# Side-chain swaps in an antibody Fv against a Comamonas DUF2190 family protein

The target was a DUF2190 family protein from Comamonas: MANKFYPKGAQKLLSGAINFSADTIKAVLVPAAYVYSDTHEFLSDLGAVVGAAVELQNKVVTGGVFDADDISFGAVAAGSTVKAIALFKDTGSAATSPLLAYYDVVTGFPFSTNGSEVSTPWSDGPAKILSLV

The starting Fv, with its heavy chain (HC) and light chain (LC) each numbered sequentially: VH: QVQLQQSGPRLVRPSQTLSLTCAISGDSISSEKILWSWIRQSPSRGLEWLGRTVVYEDVRNDYAVSVKSRITVNPDTSRNQFTLQLNSVTPEDTALYYCARIKETSLTFVEYIDYWGQGTLVTVSS VL: QSALTQPASVSGSPGQSITISCTGTSSDVGGLSYVSWYQQHPDKAPKVLLYENSKRPSGVSSRFSGSKSGNTASLTISGLQAEDQADYHCSSFLPGGTHVFGGGTKLTVL

Computed backbone of the complex, before any changes:
């Protein structure tokens, strides 16, 4: 999985505005129509997302490495093409929820939704979900 | 029961600044999942979204590319209102201007306009 | 410019059903994109009829329905009534937090 910080999210992390341990961190499935940009800053920059956002549980930050439980997006209605996963801090409004990370090298991506469950196991490698080192 | 009441001059000279105010009743400018917008309508271009502001947790503005260099939308939380300023106007800016409330949906994060102001026809001419 | 394409006018008789189309691309109408529809009577502000392609806000008649297929969204008005005579606008919410409108459709009830 290619880890890619959104530059504005990384800026907020380095300035102390985002705390992966304490903040509510969620993942969303990103539709094929979205084009990644280094200038994107908030969840609303994605436009519409596929399915519901899912909160990461049992988050762990150790030695500059972030991990959490694997997630399931549940059953996702047919008719969408998913190309990526994005992480964000949930503030309660998509227009002010900072984008953090974008993952477009994921096993089985891109794919078309068909009403079946969509699950995303995180990497078990040393970088886990995210690594600063 | 949300109402948006517009006010401001109806005639503006070329090169001057168009300035309009939208007063909000029945809601707060700081409401969660709510954004505030200006839209204009002309016979030649139809409805045209100009920009939006959000005042929940932080203040953030987004503007249409076509006006980005000339537009400012200013929220005023103490008066529960927001303003449009459009600098350096030309006759092409003659239009019926609306303020609007945008609602963000909970599941898909889609934005749509659920309330519109009454409209203010602004004429730009010498 | 990247305005969504609507027919300039449509007409129908009372009691009939009519459909107004809104055509764009895979990046603004197609795929996961969501279309909203607004009704505008003469000299009045628009009001929302549908959002998320087909959802009706409280107070909007079930005679208004919406659908989407490919790069075309459709507003259908069943049981056409004289008060349905108005302009109808489609709109889409785009990536980057922006909005675009169709050119509008004038509905005449004969």
């Amino acid at each position: 999985m290619a880890n890619k910080f959104y530059p504005k999210g990384a800026q907020k992390l380095l300035s102390g505005a985002i705390n992966f341990s304490a903040d509510t961190i969620k993942a969303v499935l990103v539709p094929a129509a979205y084009v990644y940009s280094d200038t994107h800053e908030f969840l609303s920059d994605l436009g519409a997302v596929v399915g519901a956002a899912v909160e990461l549980q049992n988050k762990v930050v150790t030695g500059g490495v972030f991990d959490a439980d694997d997630i399931s997006f549940g059953a996702v209605a047919a008719g969408s093409t998913v190309k990526a996963i994005a992480l964000f801090k949930d503030t309660g409004s998509a227009a002010t929820s900072p984008l953090l990370a974008y993952y477009d090298v994921v096993t089985g991506f891109p794919f078309s939704t068909n009403g079946s469950e969509v699950s995303t196991p995180w990497s078990d490698g040393p970088a886990k979900i995210l690594s600063l080192v | 029961q949300v109402q948006l009441q517009q006010s401001g001059p109806r005639l503006v000279r070329p090169s001057q600044t168009l300035s309009l105010t939208c007063a909000i009743s029945g809601d707060s400018i700081s409401s969660e999942k709510i954004l505030w917008s200006w839209i204009r309508q002309s016979p030649s271009r139809g409805l045209e979204w100009l920009g939006r502001t959000v005042v929940y947790e932080d203040v953030r503005n987004d503007y249409a590319v076509s006006v980005k260099s000339r537009i400012t939308v200013n929220p005023d939380t103490s008066r529960n209102q927001f303003t449009l300023q459009l600098n350096s106007v030309t006759p092409e800016d003659t239009a019926l201007y609306y303020c609007a409330r945008i609602k963000e949906t909970s599941l898909t994060f889609v934005e749509y306009i659920d309330y519109w102001g009454q409209g203010t026809l602004v004429t730009v001419s010498s | 410019q990247s305005a969504l394409t609507q027919p300039a006018s449509v007409s129908g008789s009372p009691g009939q059903s009519i459909t107004i189309s809104c055509t764009g691309t895979s990046s603004d109408v197609g795929g996961l994109s969501y279309v909203s529809w607004y009704q505008q009577h003469p000299d009045k502000a628009p009001k929302v009829l549908l959002y998320e392609n087909s959802k009706r806000p409280s107070g909007v008649s079930s005679r208004f329905s919406g659908s989407k297929s490919g790069n075309t969204a459709s507003l259908t008005i069943s049981g056409l009534q004289a008060e349905d005579q108005a302009d109808y606008h489609c709109s889409s919410f785009l990536p980057g937090g922006t909005h675009v409108f169709g050119g509008g459709t004038k509905l005449t009830v004969l």

Nothing was measured at the bench; all structures and effects on binding were predicted by a model.

## Step 1: HC E32D

With E32D in CDR-H1, the binder was predicted to hold the target less tightly than the parent sequence, meaning the best design so far. HC Glu32 had rested against target Gly92, which the shorter aspartate hardly reached. Elsewhere, HC Glu104 gained a hydrogen bond to target Ser93, while HC Val110 lost its packing on target Ala48. Since the charge was unchanged, reach may have mattered. Glutamate stayed.

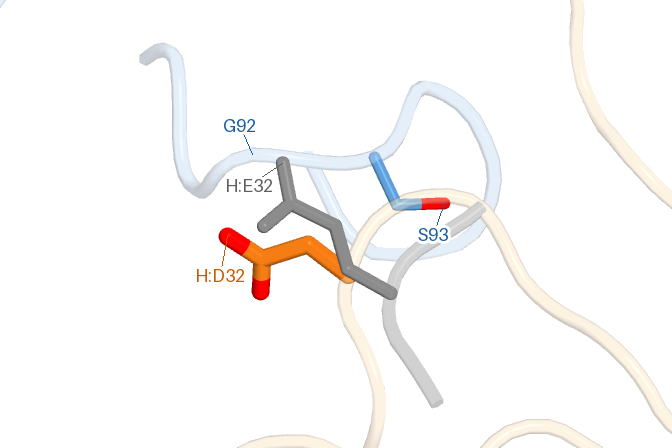
HC E32D near target Gly92 and Ser93, with the old side chain gray, the new one orange and target residues blue. These views use one predicted model apiece and draw its polar contacts as dashes; the description keeps to bonds found in a majority of the models.

## Step 2: HC V110I

By the model's reckoning, the V110I variant was about as good a binder as the parent sequence. At this CDR-H3 position, both valine and isoleucine lay against target Ala48. The extra carbon found no new partner, and the swap was not kept.

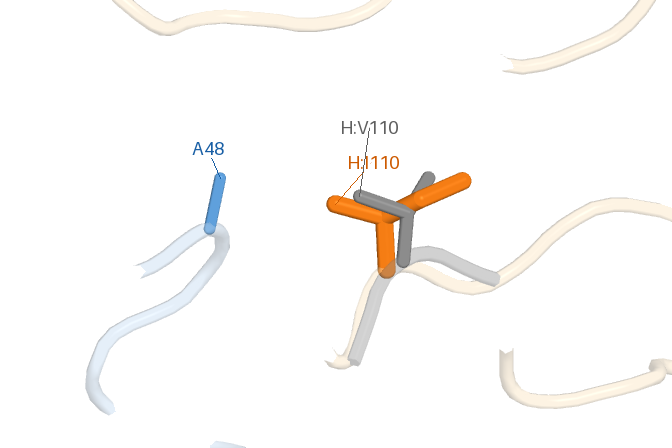
HC V110I beside target Ala48.

## Step 3: HC V54F

Carrying V54F in CDR-H2, the binder roughly matched the parent sequence in predicted strength. HC Val54 had contacted target Ala95 and Thr96; the larger ring met Gly92, Ser93 and Thr96. HC Asp58 also settled against target Thr96, and HC Lys33 rearranged its hydrogen bonds. However, HC Arg60 lost its salt bridge to target Asp45, and HC Glu32 approached the similarly charged target Asp90. Gains and losses plausibly cancelled, and valine remained.

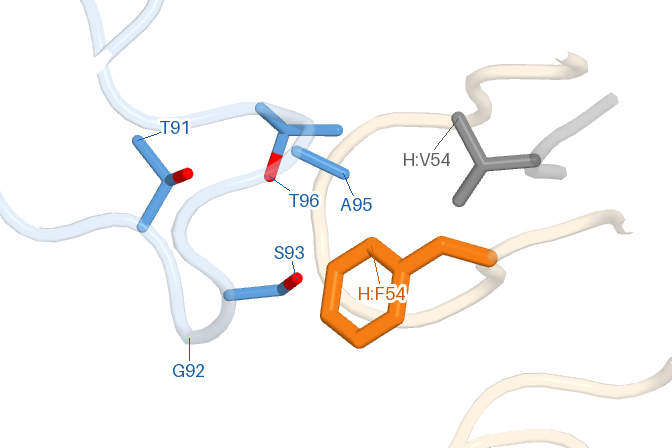
HC V54F with target Thr91, Gly92, Ser93, Ala95 and Thr96.

## Step 4: HC K33N

The K33N variant was computed to bind less tightly than the parent sequence and was dropped. In CDR-H1, HC Lys33 had hydrogen-bonded through its side chain to the backbone of target Gly92, and through its own backbone to target Ser93. Asparagine may have been too short for the first bond, but the model could not place this complex reliably, so the new contacts were unknown.

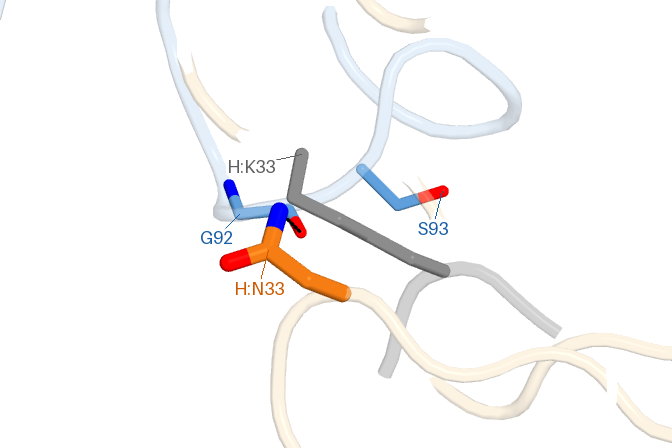
HC K33N near target Gly92 and Ser93.

## Step 5: HC E104H

With E104H in CDR-H3, predicted binding fell sharply, and the parent sequence stood. HC Glu104 had nestled against target Ser93 and Ala94 and hydrogen-bonded to the Ala94 backbone. A carboxylate is a good acceptor for a backbone NH, a role that histidine's ring might fill poorly here. No dependable structure emerged to check that idea.

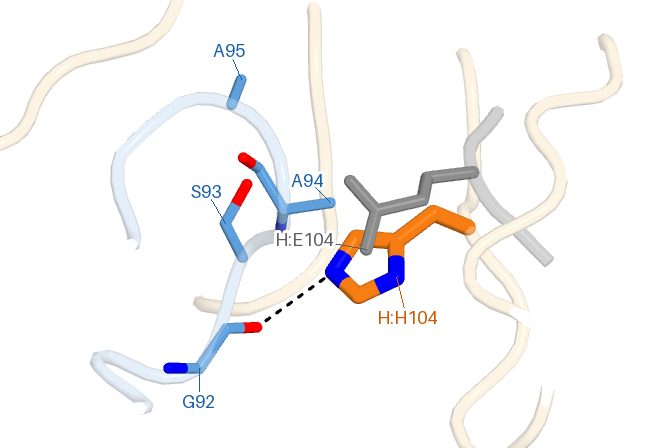
HC E104H alongside target Gly92 through Ala95.

## Step 6: HC E104I

The model judged the E104I variant a far weaker binder than the parent sequence. Its placement on the target was again uncertain, although an isoleucine side chain cannot reproduce the hydrogen bond to target Ala94. Large losses with both a polar ring and a hydrocarbon suggested a need for glutamate's reach and acceptor oxygens, and it was retained.

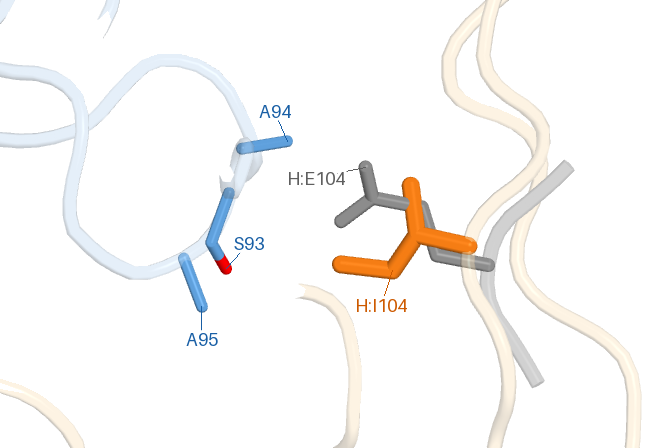
HC E104I with target Ser93, Ala94 and Ala95.

## Step 7: HC K33T

Carrying K33T, the binder formed a weaker modelled interaction than the parent sequence did. Threonine only grazed target Gly92 and preserved neither of lysine's hydrogen bonds. A new bond from HC Glu104 to target Ser93 apparently did not make up the difference, and the swap was set aside.

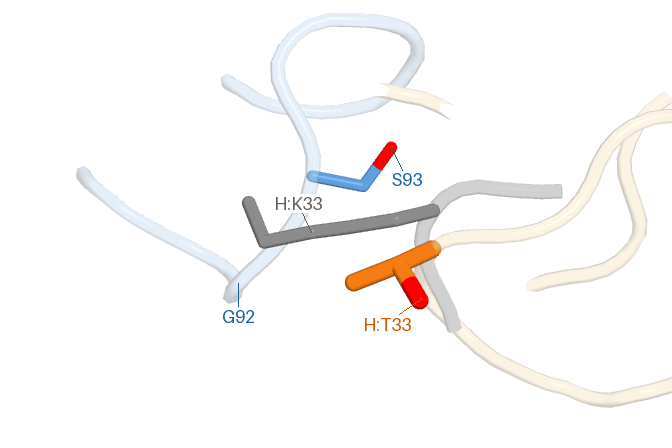
HC K33T beside target Gly92 and Ser93.

## Step 8: HC K33Y

The K33Y variant had lower predicted affinity than the parent sequence. Tyrosine hydrogen-bonded to target Asp90, lay against Gly92 and joined it backbone to backbone. HC Leu107 gained contacts with target Ala52 and Ala53, and HC Glu104 bonded to target Ser93.

Against this, the HC Arg60 salt bridge broke, and HC Phe109 and Val110 came away from target Val49 and Ala48, respectively. Lysine stayed. All three replacements lacked its long, flexible, positively charged arm, which probably suited the backbone carbonyl of target Gly92.

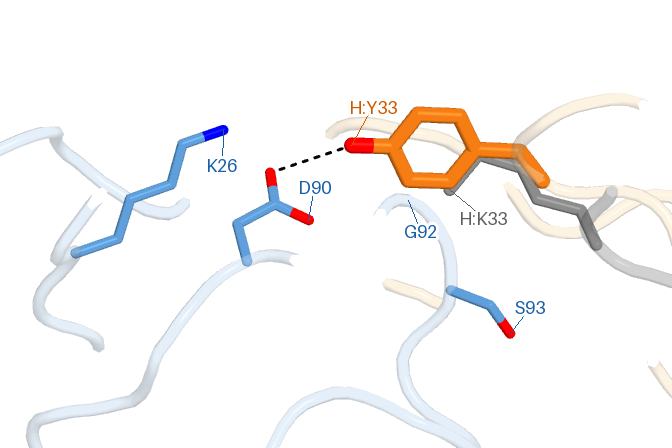
HC K33Y among target Lys26, Asp90, Gly92 and Ser93.

## Step 9: LC G97S

With G97S in CDR-L3, the binder was predicted to grip the target more tightly. LC Gly97 had only brushed Ser44 and Asp45 in a short target helix. Serine hydrogen-bonded to the backbone and side chain of both. Target Ser44 also gained a hydrogen bond from HC Arg52 and packing from LC Phe93. A small hydroxyl, able both to donate and to accept, seemed well matched to this polar patch. The variant became the parent sequence.

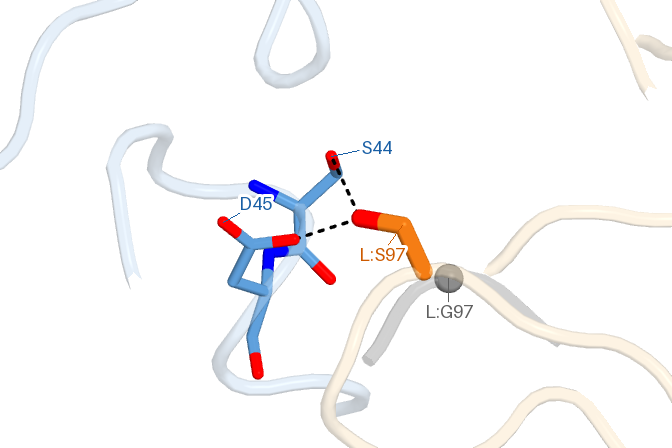
LC G97S with target Ser44 and Asp45.

## Step 10: LC P95R

By the model's estimate, the P95R variant was a much weaker binder than the new parent sequence. In CDR-L3, LC Pro95 had sat against target Leu46, whereas arginine met Gly47. Across the interface, HC Lys33 exchanged its hydrogen bonds for other contacts with target Gly92, HC Tyr56 reached target Thr91, and HC Leu35 left target Ala95. Proline's rigid, nonpolar ring may have helped seat the whole binder, and it was kept.

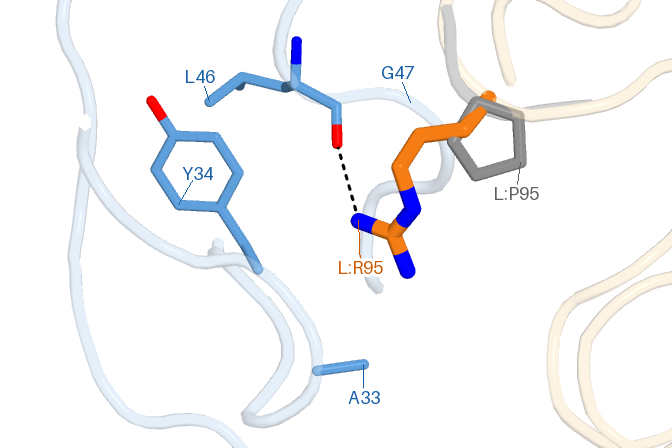
LC P95R near target Ala33, Tyr34, Leu46 and Gly47, with the old binder laid onto the new pose.

## Step 11: HC F109N

Carrying F109N in CDR-H3, the binder made a stronger predicted interaction than the parent sequence. HC Phe109 had contacted target Leu43, Val49, Ala53 and Ala94; asparagine kept only Ala94. HC Glu104 gained a hydrogen bond to target Ser93, but HC Tyr56 lost its backbone bond to target Thr96, and LC Leu32 drew away from target Ala48 and Val49. Giving up hydrophobic packing usually costs something, so the contacts did not explain this result. The swap was carried forward with LC G97S.

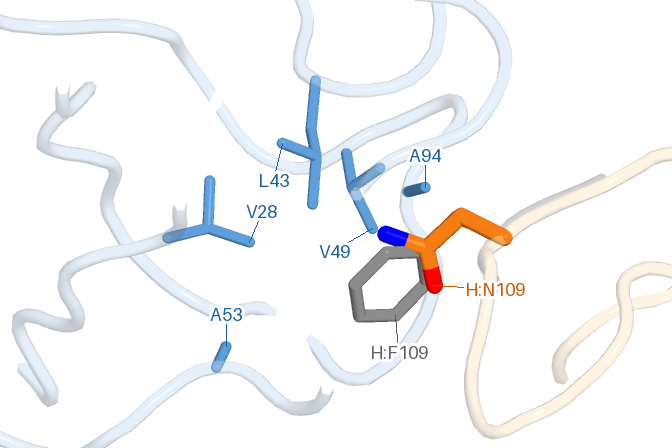
HC F109N among target Val28, Leu43, Val49, Ala53 and Ala94.

## Step 12: HC D58E

The D58E variant was modelled as binding less tightly than the updated parent sequence and was discarded. Either acid at this CDR-H2 position merely skimmed target Thr96. The visible change was nearby, where HC Arg60 replaced HC Val54 in packing against target Ala95, suggesting an indirect effect.

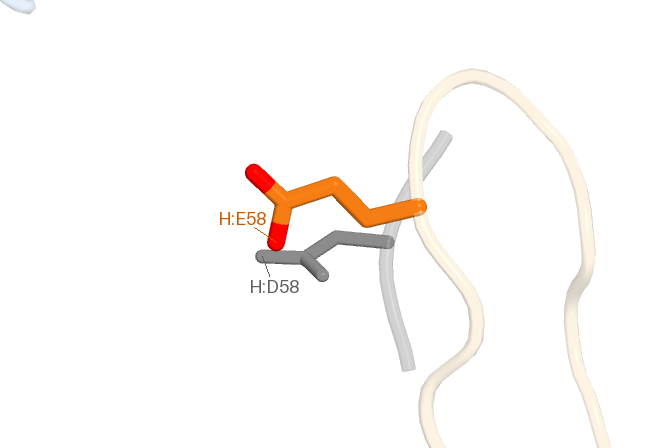
HC D58E, with no target residue close enough to be drawn.

## Step 13: HC D58K

With D58K, the computed hold on the target loosened. Lysine, like aspartate, scarcely met target Thr96, but HC Val54 lost its packing on target Ala95 and Thr96. HC Lys33, Arg60 and Leu107 gained contacts, and HC Asp62 moved clear of the like charge on target Asp45, apparently without compensating. Oppositely charged replacements had both disturbed HC Val54, so extra length seemed a likelier cause than charge. Aspartate stayed.

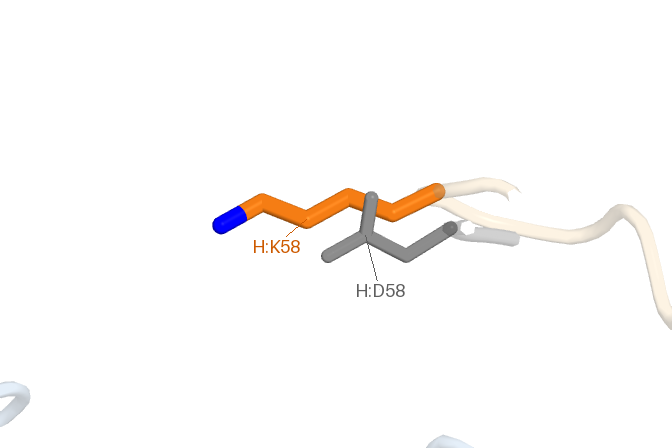
HC D58K, with no target residue near enough to show.

## Step 14: HC L35W

The model rated the L35W variant a far weaker binder than the parent sequence. At this CDR-H1 position, tryptophan contacted target Ala95 as leucine had. The losses were in the other chain: LC Phe93 lost packing on target Ser44, LC Ser97 lost a hydrogen bond to it, and LC Gly96 lost its backbone bond with target Asp45. The bulky indole may have nudged CDR-L3 off the helix. Leucine was retained.

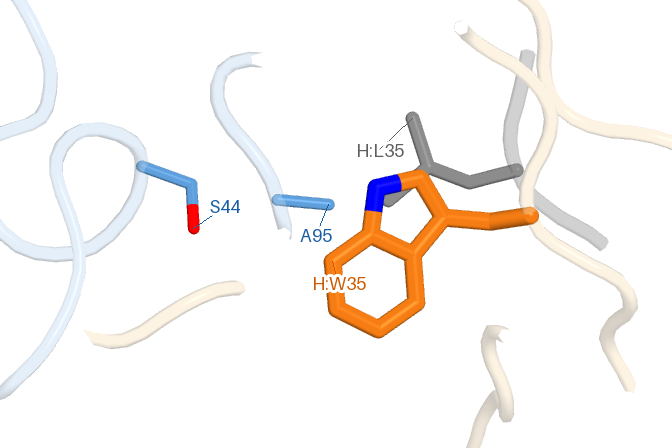
HC L35W with target Ser44 and Ala95.

## Step 15: HC L107P

Carrying L107P in CDR-H3, the binder exceeded the parent sequence in predicted affinity. HC Leu107 had made only glancing contact with target Val49 and Gly51, while proline settled against Gly51 and Ala52. Its compact ring probably suited these small residues and may also have steadied the binder's loop. The swap joined the parent sequence.

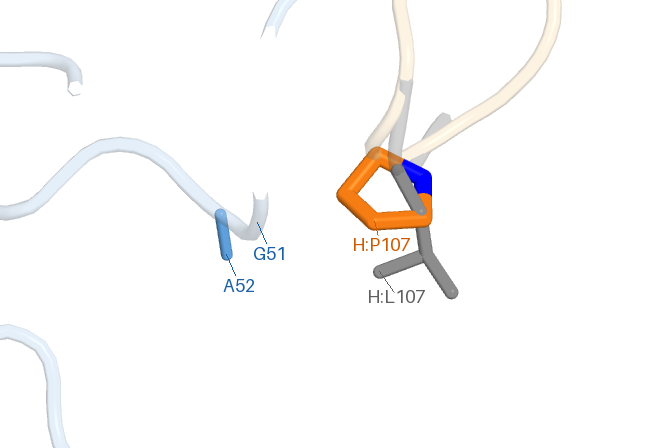
HC L107P beside target Gly51 and Ala52.

## Step 16: LC L94V

The L94V variant was expected to bind about as tightly as the parent sequence. Both side chains at this CDR-L3 position hardly reached target Gly47, which probably explained the tolerance. HC Glu32 lost its packing on target Gly92 at no evident cost, so that contact alone was unlikely to explain step 1. The swap was not adopted.

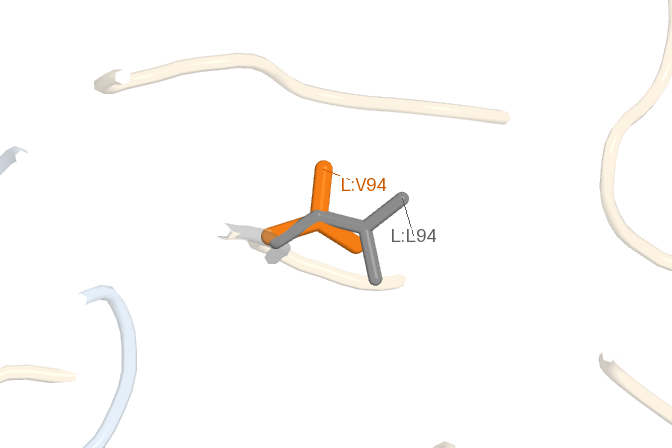
LC L94V, with no target residue within drawing distance.

## The resulting design

The best design combined LC G97S, HC F109N and HC L107P, and was predicted to bind far more tightly than the start.

Its sequence: VH: QVQLQQSGPRLVRPSQTLSLTCAISGDSISSEKILWSWIRQSPSRGLEWLGRTVVYEDVRNDYAVSVKSRITVNPDTSRNQFTLQLNSVTPEDTALYYCARIKETSPTNVEYIDYWGQGTLVTVSS VL: QSALTQPASVSGSPGQSITISCTGTSSDVGGLSYVSWYQQHPDKAPKVLLYENSKRPSGVSSRFSGSKSGNTASLTISGLQAEDQADYHCSSFLPGSTHVFGGGTKLTVL

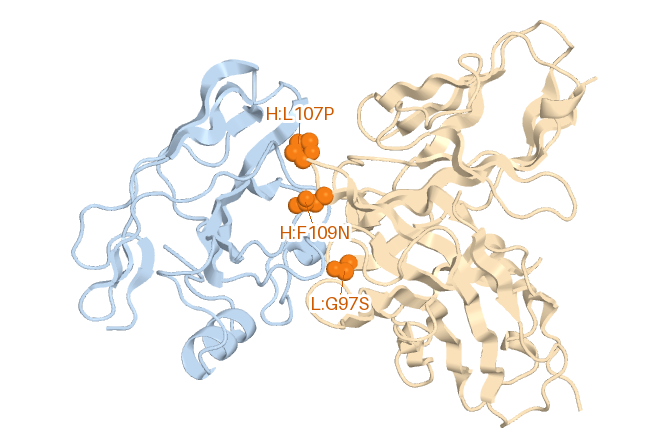
The whole final complex, with the target pale blue, the binder pale orange and side chains that differ from the start as orange spheres.

## What this target wants from a binder

Along the target loop from Gly92 to Thr96, the predictions favored long polar side chains able to bond to the backbone: HC Lys33, Arg60 and especially Glu104. HC Arg60 also paired with target Asp45, while the modestly sized hydrophobes HC Leu35 and Val54 covered target Ala95.

At the target helix, they favored a small hydroxyl at LC 97 for target Ser44 and Asp45, supported by HC Arg52, LC Phe93 and the LC Gly96 backbone, with LC Pro95 against target Leu46. Along target Ala48 to Ala52, they favored proline at HC 107 and accepted valine or isoleucine at HC 110. Asparagine at HC 109, which touched target Val49 and Ala94 in the final model, was preferred to phenylalanine for reasons that remained unclear.

The predictions argued against shortening HC Glu32, replacing HC Lys33 or lengthening HC Asp58. They argued most strongly against replacing HC Glu104, putting tryptophan at HC 35 or trading LC Pro95 for arginine.